Client: The target is adenylyl-sulfate kinase from Actinomycetes, and the starting design is an 87-residue minibinder.

Target: MTQKPVLVVLGGLPGSGKTTLARELARATRAVHVRIDTLEQAIVQSSLAVPDAAEAGYAAGARVALDNLRLGLPVVADCVNPVRASQEGWRGVADEAGVRIVEVHVVCSDPVEHRRRVEERVADIPGHRQPTWSDVASRSLDAWPEATVVDTAGRSPAALADEVRALVG

Starting binder: MYSEEELRERAEEAKERAEELKEEYPDLYREVLRRFGGPFIFAFLFEKIEEVLDHPEEFEDYDKVREQLSLRLLILEEILDEVEAER

Here is the predicted structure of the unmutated complex.
């Protein structure tokens, strides 16, 4: 049997650098990149006519992750991961797939840089409304003690991807 | 539709029933989660019930949301009944 795949969960606020890191990591490891924002936008733009995706993007993303993990493909999940319920949900996926999980809380500890990233972001998901700095700065996240904190302030995406790859082993 | 008090009480009871399965019959617990829609849908039910009951003013149509959550909880209770019968 070849080496078992790993589920990597990269969580964090908008503008933290998590999606850039997720892309670098997925490219380097040939992992399936599951971006919850992409799923949520598709759901809210659909004929379901719902104002927000609620947990549906996470539920759909979890199913995609599980399918790919069972095929032996590594997965990088990319989401805000704001509440204990979502954090526990990812662990449930890893348990069901019988694979190891690596949980990373991506932060940008420099508030000037973080604000700049949020305000200068260009939408890369069609129709996706970007949060304002006020939205991001006021957002409260549940504690995530199981996660390793990775700080993107002043660091290149490539160096950060190498750091996360070392956690995966 | 469950009253506010019933919804809170039944949600806590369902959560306890599921936790007991998780500890003593983990394969059956996984089946409950699978039938209900997976670990995210399961965990978020309880999170949403607590949120709605604790902060009703934050919801435009509170009665509709409470009715929807009551129906989802009833489905979970039915799944638990069926799976527990397999013990």
């Amino acid at each position: 049997m070849t080496q078992k795949p790993v589920l990597v969960v990269l969580g964090g606020l908008p503008g933290s650098g998590k999606t850039t890191l997720a892309r670098e990591l997925a490219r380097a490891t040939r992992a399936v990149h599951v971006r919850i924002d992409t799923l949520e936008q598709a759901i809210v733009q659909s004929s379901l006519a719902v104002p927000d995706a609620a947990e549906a993007g996470y539920a759909a993303g979890a199913r995609v992750a599980l399918d790919n993990l069972r095929l032996g493909l590594p997965v990088v999940a990319d989401c805000v991961n704001p509440v204990r319920a979502s954090q526990e949900g990812w662990r449930g996926v890893a348990d069901e797939a019988g694979v190891r999980i690596v949980e990373v809380h991506v932060v940008c500890s420099d508030p000037v840089e973080h604000r700049r990233r949020v305000e200068e972001r260009v939408a890369d998901i069609p129709g996706h409304r970007q949060p304002t700095w006020s939205d991001v700065a006021s957002r409260s996240l549940d504690a995530w003690p199981e996660a390793t904190v990775v700080d993107t302030a002043g660091r290149s995406p490539a160096a950060l991807a190498d750091e996360v790859r070392a956690l995966v082993g | 539709m469950y009253s506010e008090e019933e919804l809170r009480e039944r949600a806590e009871e369902a959560k306890e029933r599921a936790e007991e399965l998780k500890e003593e019959y983990p394969d059956l617990y996984r089946e409950v989660l699978r039938r209900f829609g997976g670990p995210f849908i399961f965990a978020f039910l309880f999170e949403k019930i607590e949120e709605v009951l604790d902060h009703p003013e934050e919801f435009e149509d509170y009665d509709k949301v409470r009715e929807q959550l009551s129906l989802r909880l009833l489905i979970l209770e039915e799944i638990l009944d069926e799976v527990e019968a397999e013990r």

Where is the site?

Consultant: It is a mostly helical surface spanning target A54 to R63 and V83 to E96, where small and aromatic residues lie among charged ones. The binder meets it mainly through helix 3. Every structure and effect on binding here is a computer prediction, not a measurement.

Client: The best design so far is the parent for each round. What do the binder edits F40H, F44Y and E47A in helix 3 do?

Consultant: Together they are predicted to be deleterious. In the parent, F40 lies against target Y58, A59, A62, S86, G89 and W90, F44 meets target E55, V83, A85 and S86, and E47 sits near the like-charged target D142. The variant has no reliable placement. More polar rings may suit this surface poorly, but no single edit can be blamed.

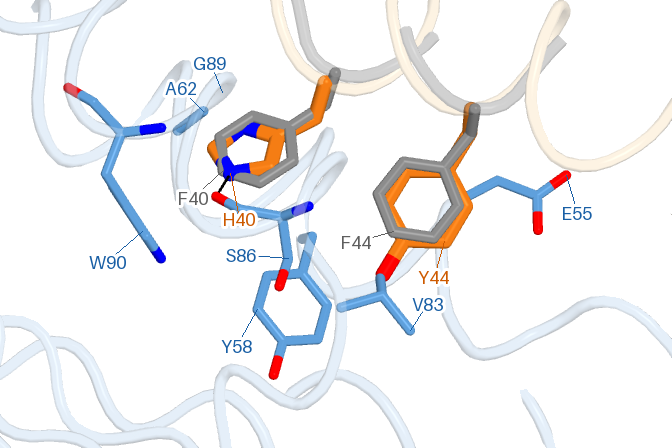
Binder edits F40H and F44Y, with old side chains in gray, new ones in orange, and target residues including Y58, V83 and W90 in blue. The close-ups each come from a single predicted structure, whose polar contacts are dashed; the discussion ignores those that don't recur across predictions.

Client: What about F40M alone?

Consultant: It is far superior by the score and becomes the parent. M40 keeps the ring's target neighbours, while binder P39 gains contact with target V93, F44 with target Y58, and E47 with target V83. A flexible, nonpolar methionine probably lets the whole helix settle better than a rigid ring does.

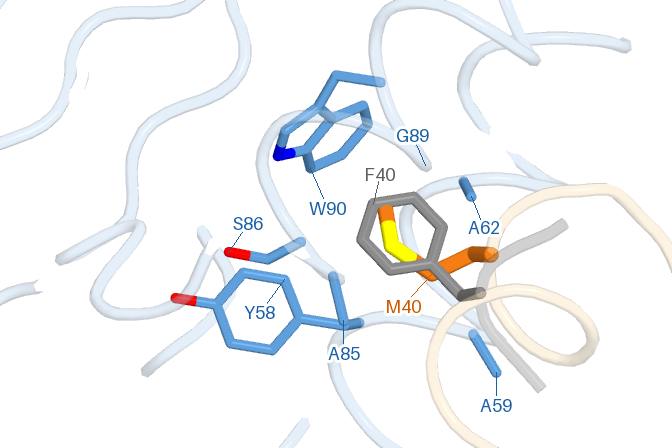
F40M among target Y58, A59, A62, S86, G89 and W90.

Client: And G37E in the loop before helix 3, with P39N and F44G?

Consultant: That set is predicted to be strongly deleterious. The parent's G37 grazes target R63 and its P39 rests on target G92 and V93, whereas the variant's position is uncertain. Removing the F44 ring sacrifices a broad packing surface, though the other edits may contribute.

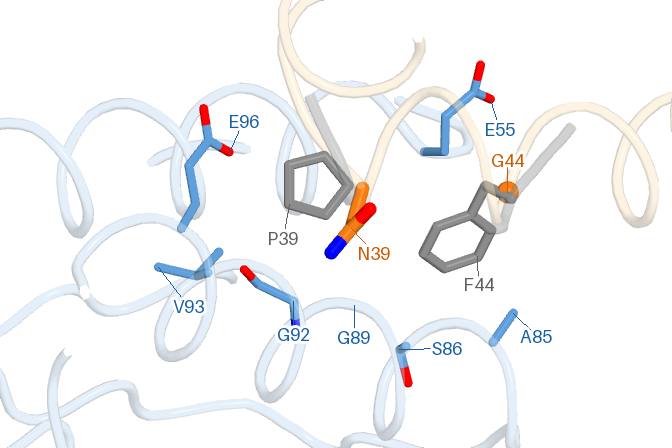
F44G and P39N, with target E55, A85, S86, G92 and V93.

Client: How do R30N in helix 2, G37N and F44I fare?

Consultant: The variant is far inferior by the score, with no dependable binding geometry. Asparagine cannot reproduce the salt bridge from binder R30 to target D95, and isoleucine lacks the flat face of F44. Either loss, or the loop edit, could matter.

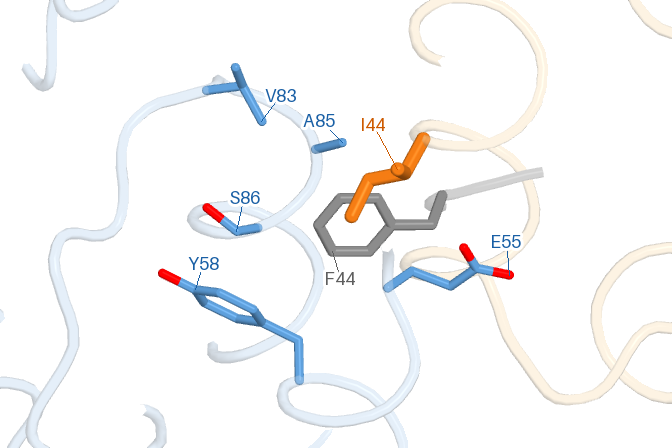
F44I beside target E55, Y58, V83, A85 and S86.

Client: What does P39G do, early in helix 3?

Consultant: It is predicted to be deleterious. Proline's packing against target G92 and V93 gives way to glancing contact with G89 and E96. Binder L33 picks up target E96, but binder E47 loses target V83. Glycine probably supplies too little surface and too much flexibility.

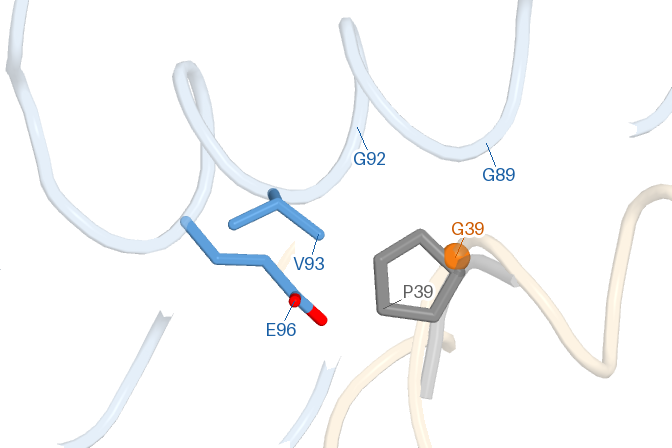
P39G near target G89, G92, V93 and E96.

Client: And G37Q by itself?

Consultant: By the score, it is far inferior. Glycine only brushes target R63, yet with glutamine the binder cannot be placed reliably. That light contact explains little; the loop may need glycine's small size or unusual backbone angles.

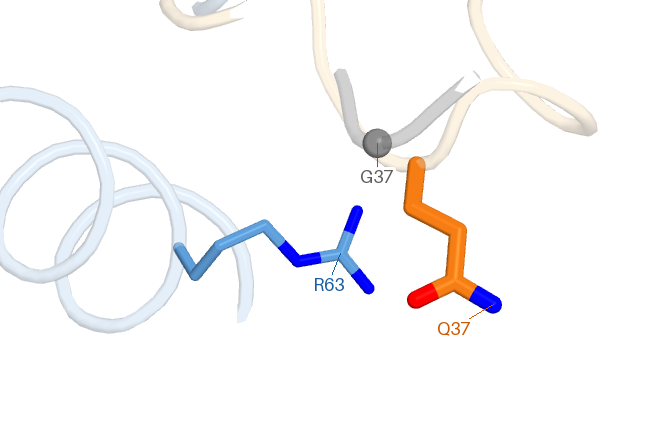
G37Q beside target R63.

Client: How does P39V compare with the parent?

Consultant: It is inferior by the score. Valine keeps target G92 but loses V93, and the salt bridge from binder R30 to target D95 disappears. Nonpolar character alone seems no substitute for proline's shape.

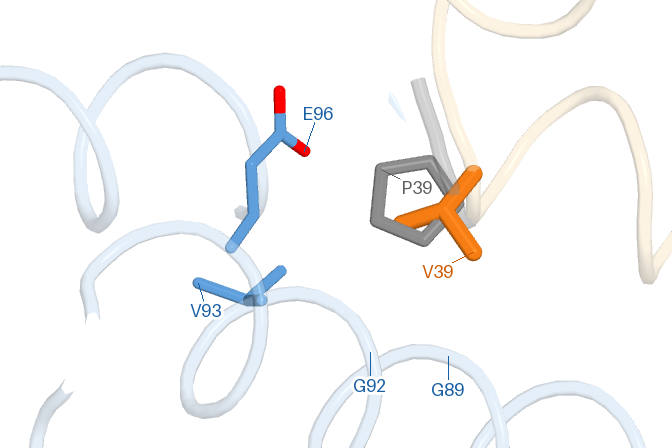
P39V with target G89, G92, V93 and E96.

Client: What happens with F44E?

Consultant: This edit is predicted to be strongly deleterious. The ring's packing across target E55, Y58, V83, A85 and S86 gives way to an uncertain interface. Burying a carboxylate there, next to acidic E55, is likely costly.

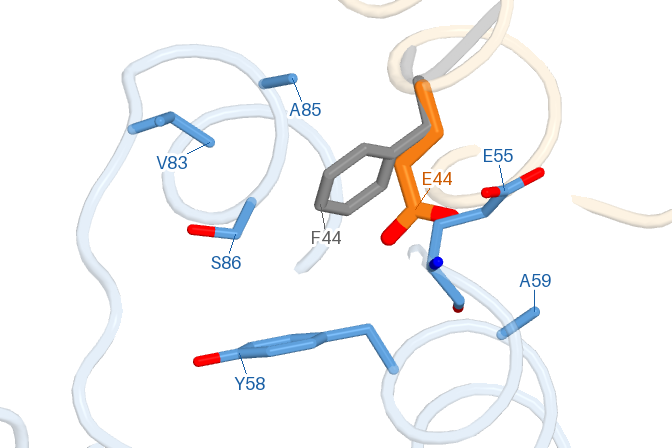
F44E laid onto the parent's pose, near target E55, Y58, V83 and A85.

Client: And F44L?

Consultant: Leucine is inferior by the score. It retains target E55, Y58, A85 and S86 but misses V83. Binder R30 also loses its salt bridge, and binder E47 is no longer close to target D142. The smaller side chain appears to preserve only part of the ring's fit.

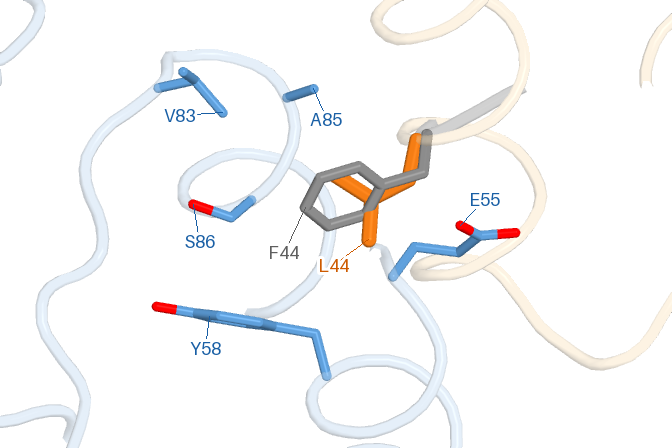
F44L among target E55, Y58, V83, A85 and S86.

Client: What about P39A and M40F, with I79Q in helix 4?

Consultant: The combination is predicted to be strongly deleterious, and no clear docking arrangement emerges. It removes the proline lying on target G92 and V93 and reverses the favorable methionine edit. Binder I79 has no consistent target contact, so any effect there may be indirect.

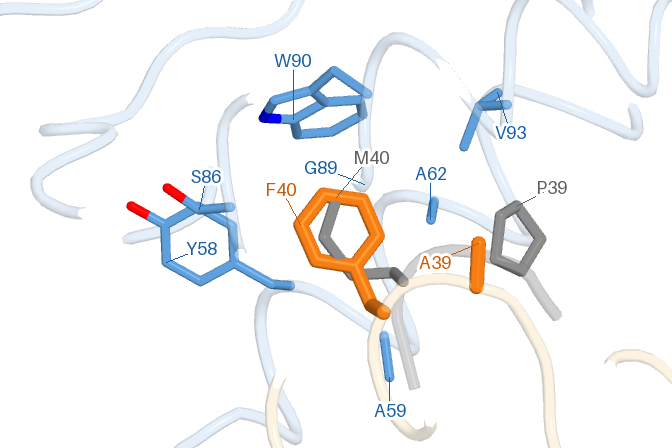
M40F and P39A, with target Y58, A62, G89, W90 and V93.

Client: How does E47I fare?

Consultant: It is far inferior by the score. Binder E47 lies against target V83 and A85, near D142, while the variant has no trustworthy pose. Removing a like-charge pairing sounds helpful, so the contacts do not explain this result.

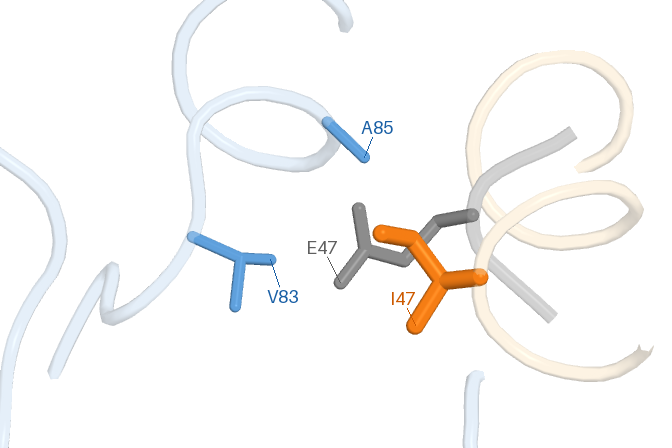
E47I beside target V83 and A85.

Client: And R30K, G37A and E47D together?

Consultant: They are predicted to be strongly deleterious, leaving the binder's placement unresolved. The charges are preserved, but lysine has less reach toward target D95, aspartate has less toward target V83 and A85, and alanine restricts the loop. These possible causes cannot be separated.

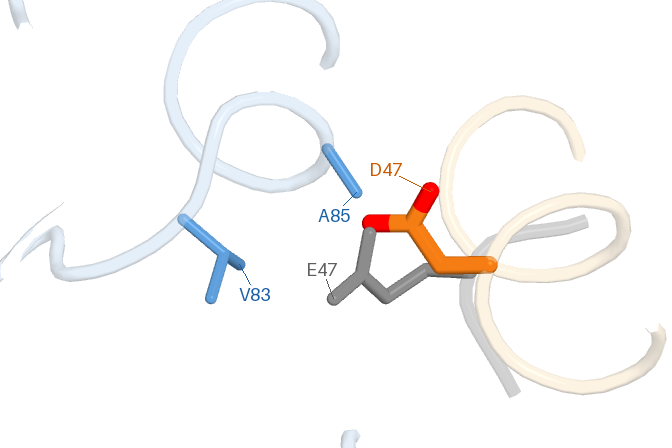
E47D near target V83 and A85.

Client: What does E47Y do?

Consultant: It is predicted to be beneficial and joins F40M in the parent. Tyrosine still contacts target V83 and A85, without placing a negative charge near D142. Isoleucine also removes that charge, so the gain probably depends on the ring's shape or reach.

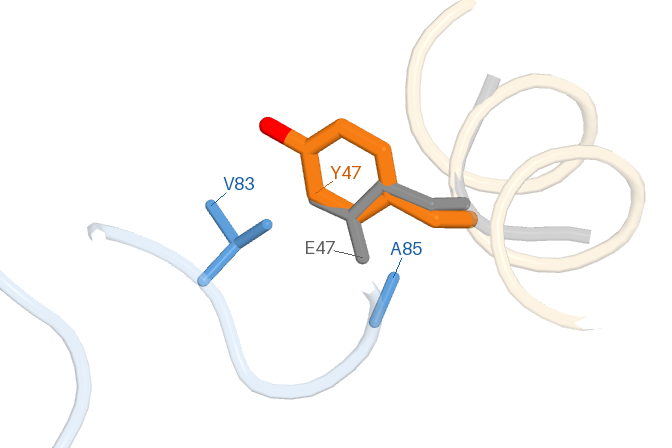
E47Y with target V83 and A85.

Client: And M40Y?

Consultant: That variant is far inferior by the score. Methionine nestles among target Y58, A59, A62, S86, G89 and W90, whereas tyrosine yields no convincing complex. The hollow may be too tight for a rigid ring tipped with a hydroxyl.

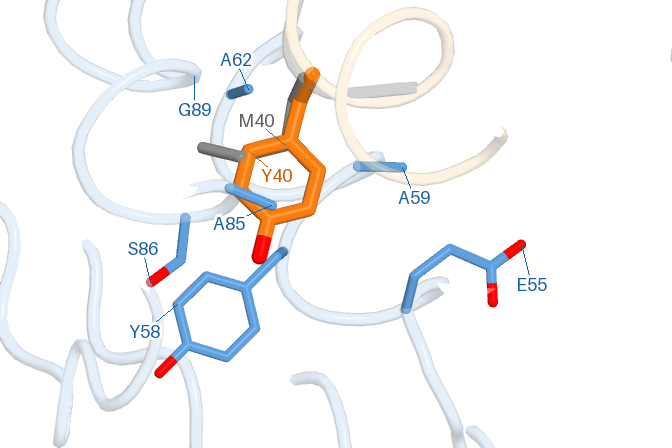
M40Y among target Y58, A59, A62, S86 and G89.

Client: What about A43I, also in helix 3?

Consultant: It is predicted to be deleterious. Alanine meets target A85; isoleucine adds target E88, and binder K48 gains packing against target E55. The added contacts do not account for the decline, though a beta-branched residue may suit the helix less well.

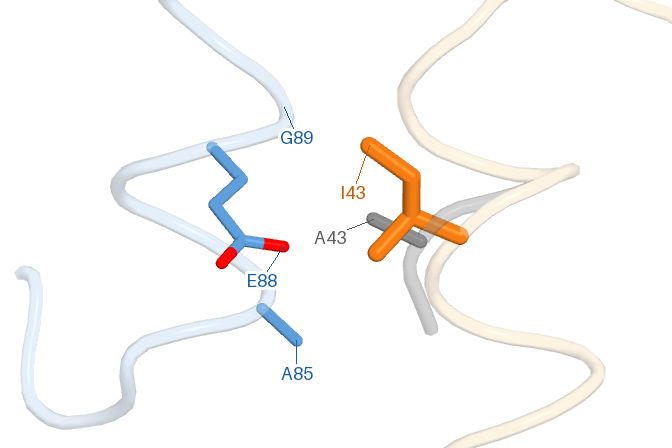
A43I beside target A85, E88 and G89.

Client: How do I41F, A43H and K48Y fare along that helix?

Consultant: The set is superior by the score and is carried forward. F41 keeps isoleucine's contact with target A59 and adds E55. H43 keeps target A85 and adds E88. Y48 rests against target A54 and E55, which lysine only skims, and binder P39 gains target G89. The rings plausibly broaden the interface, but none can be credited individually.

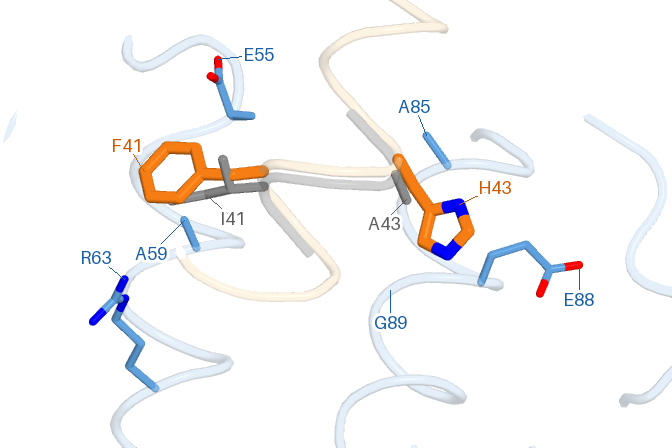
A43H and I41F, with target E55, A59, A85 and E88.

Client: And P39Q?

Consultant: It is predicted to be deleterious. Glutamine retains target G89, G92 and V93, and binder H43 gains a hydrogen bond to target E88, so the contacts leave the decline unexplained. Proline's backbone constraint may be what is missing.

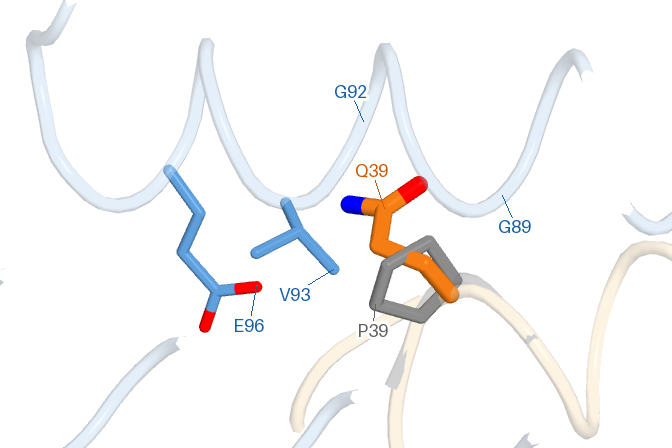
P39Q near target G89, G92, V93 and E96.

Client: Which design is best overall?

Consultant: The one carrying F40M, I41F, A43H, E47Y and K48Y. It is far superior to the start by the score, and its interface is predicted with confidence.

Final binder: MYSEEELRERAEEAKERAEELKEEYPDLYREVLRRFGGPMFFHFLFYYIEEVLDHPEEFEDYDKVREQLSLRLLILEEILDEVEAER

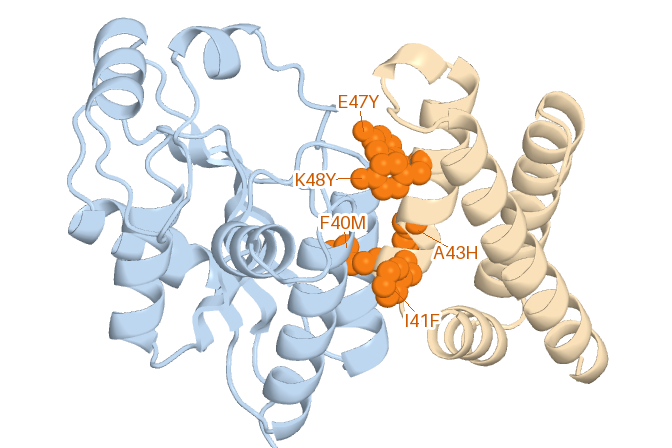
The whole final complex, with the target in pale blue, the binder in pale orange, and side chains that differ from the start as orange spheres.

Client: So what does this target want from a binder?

Consultant: The predictions favor a helix with a closely fitted nonpolar center: flexible M40 in the hollow by target Y58 and W90, aromatic F44 reaching target V83, and P39 against target G89, G92 and V93. Around that center they favor Y47 over target V83 and A85 and, as a group, the rings of F41, H43 and Y48.

They also favor keeping binder G37, whose backbone hydrogen-bonds to target R63 in the final model. Binder R30 keeps its salt bridge to target D95, though no round isolates its value. The edits they advise against are tyrosine at binder position 40, an acidic or smaller residue at 44, isoleucine at 43 or 47, and replacing G37 or P39. Shape appears to matter more here than simply adding contacts.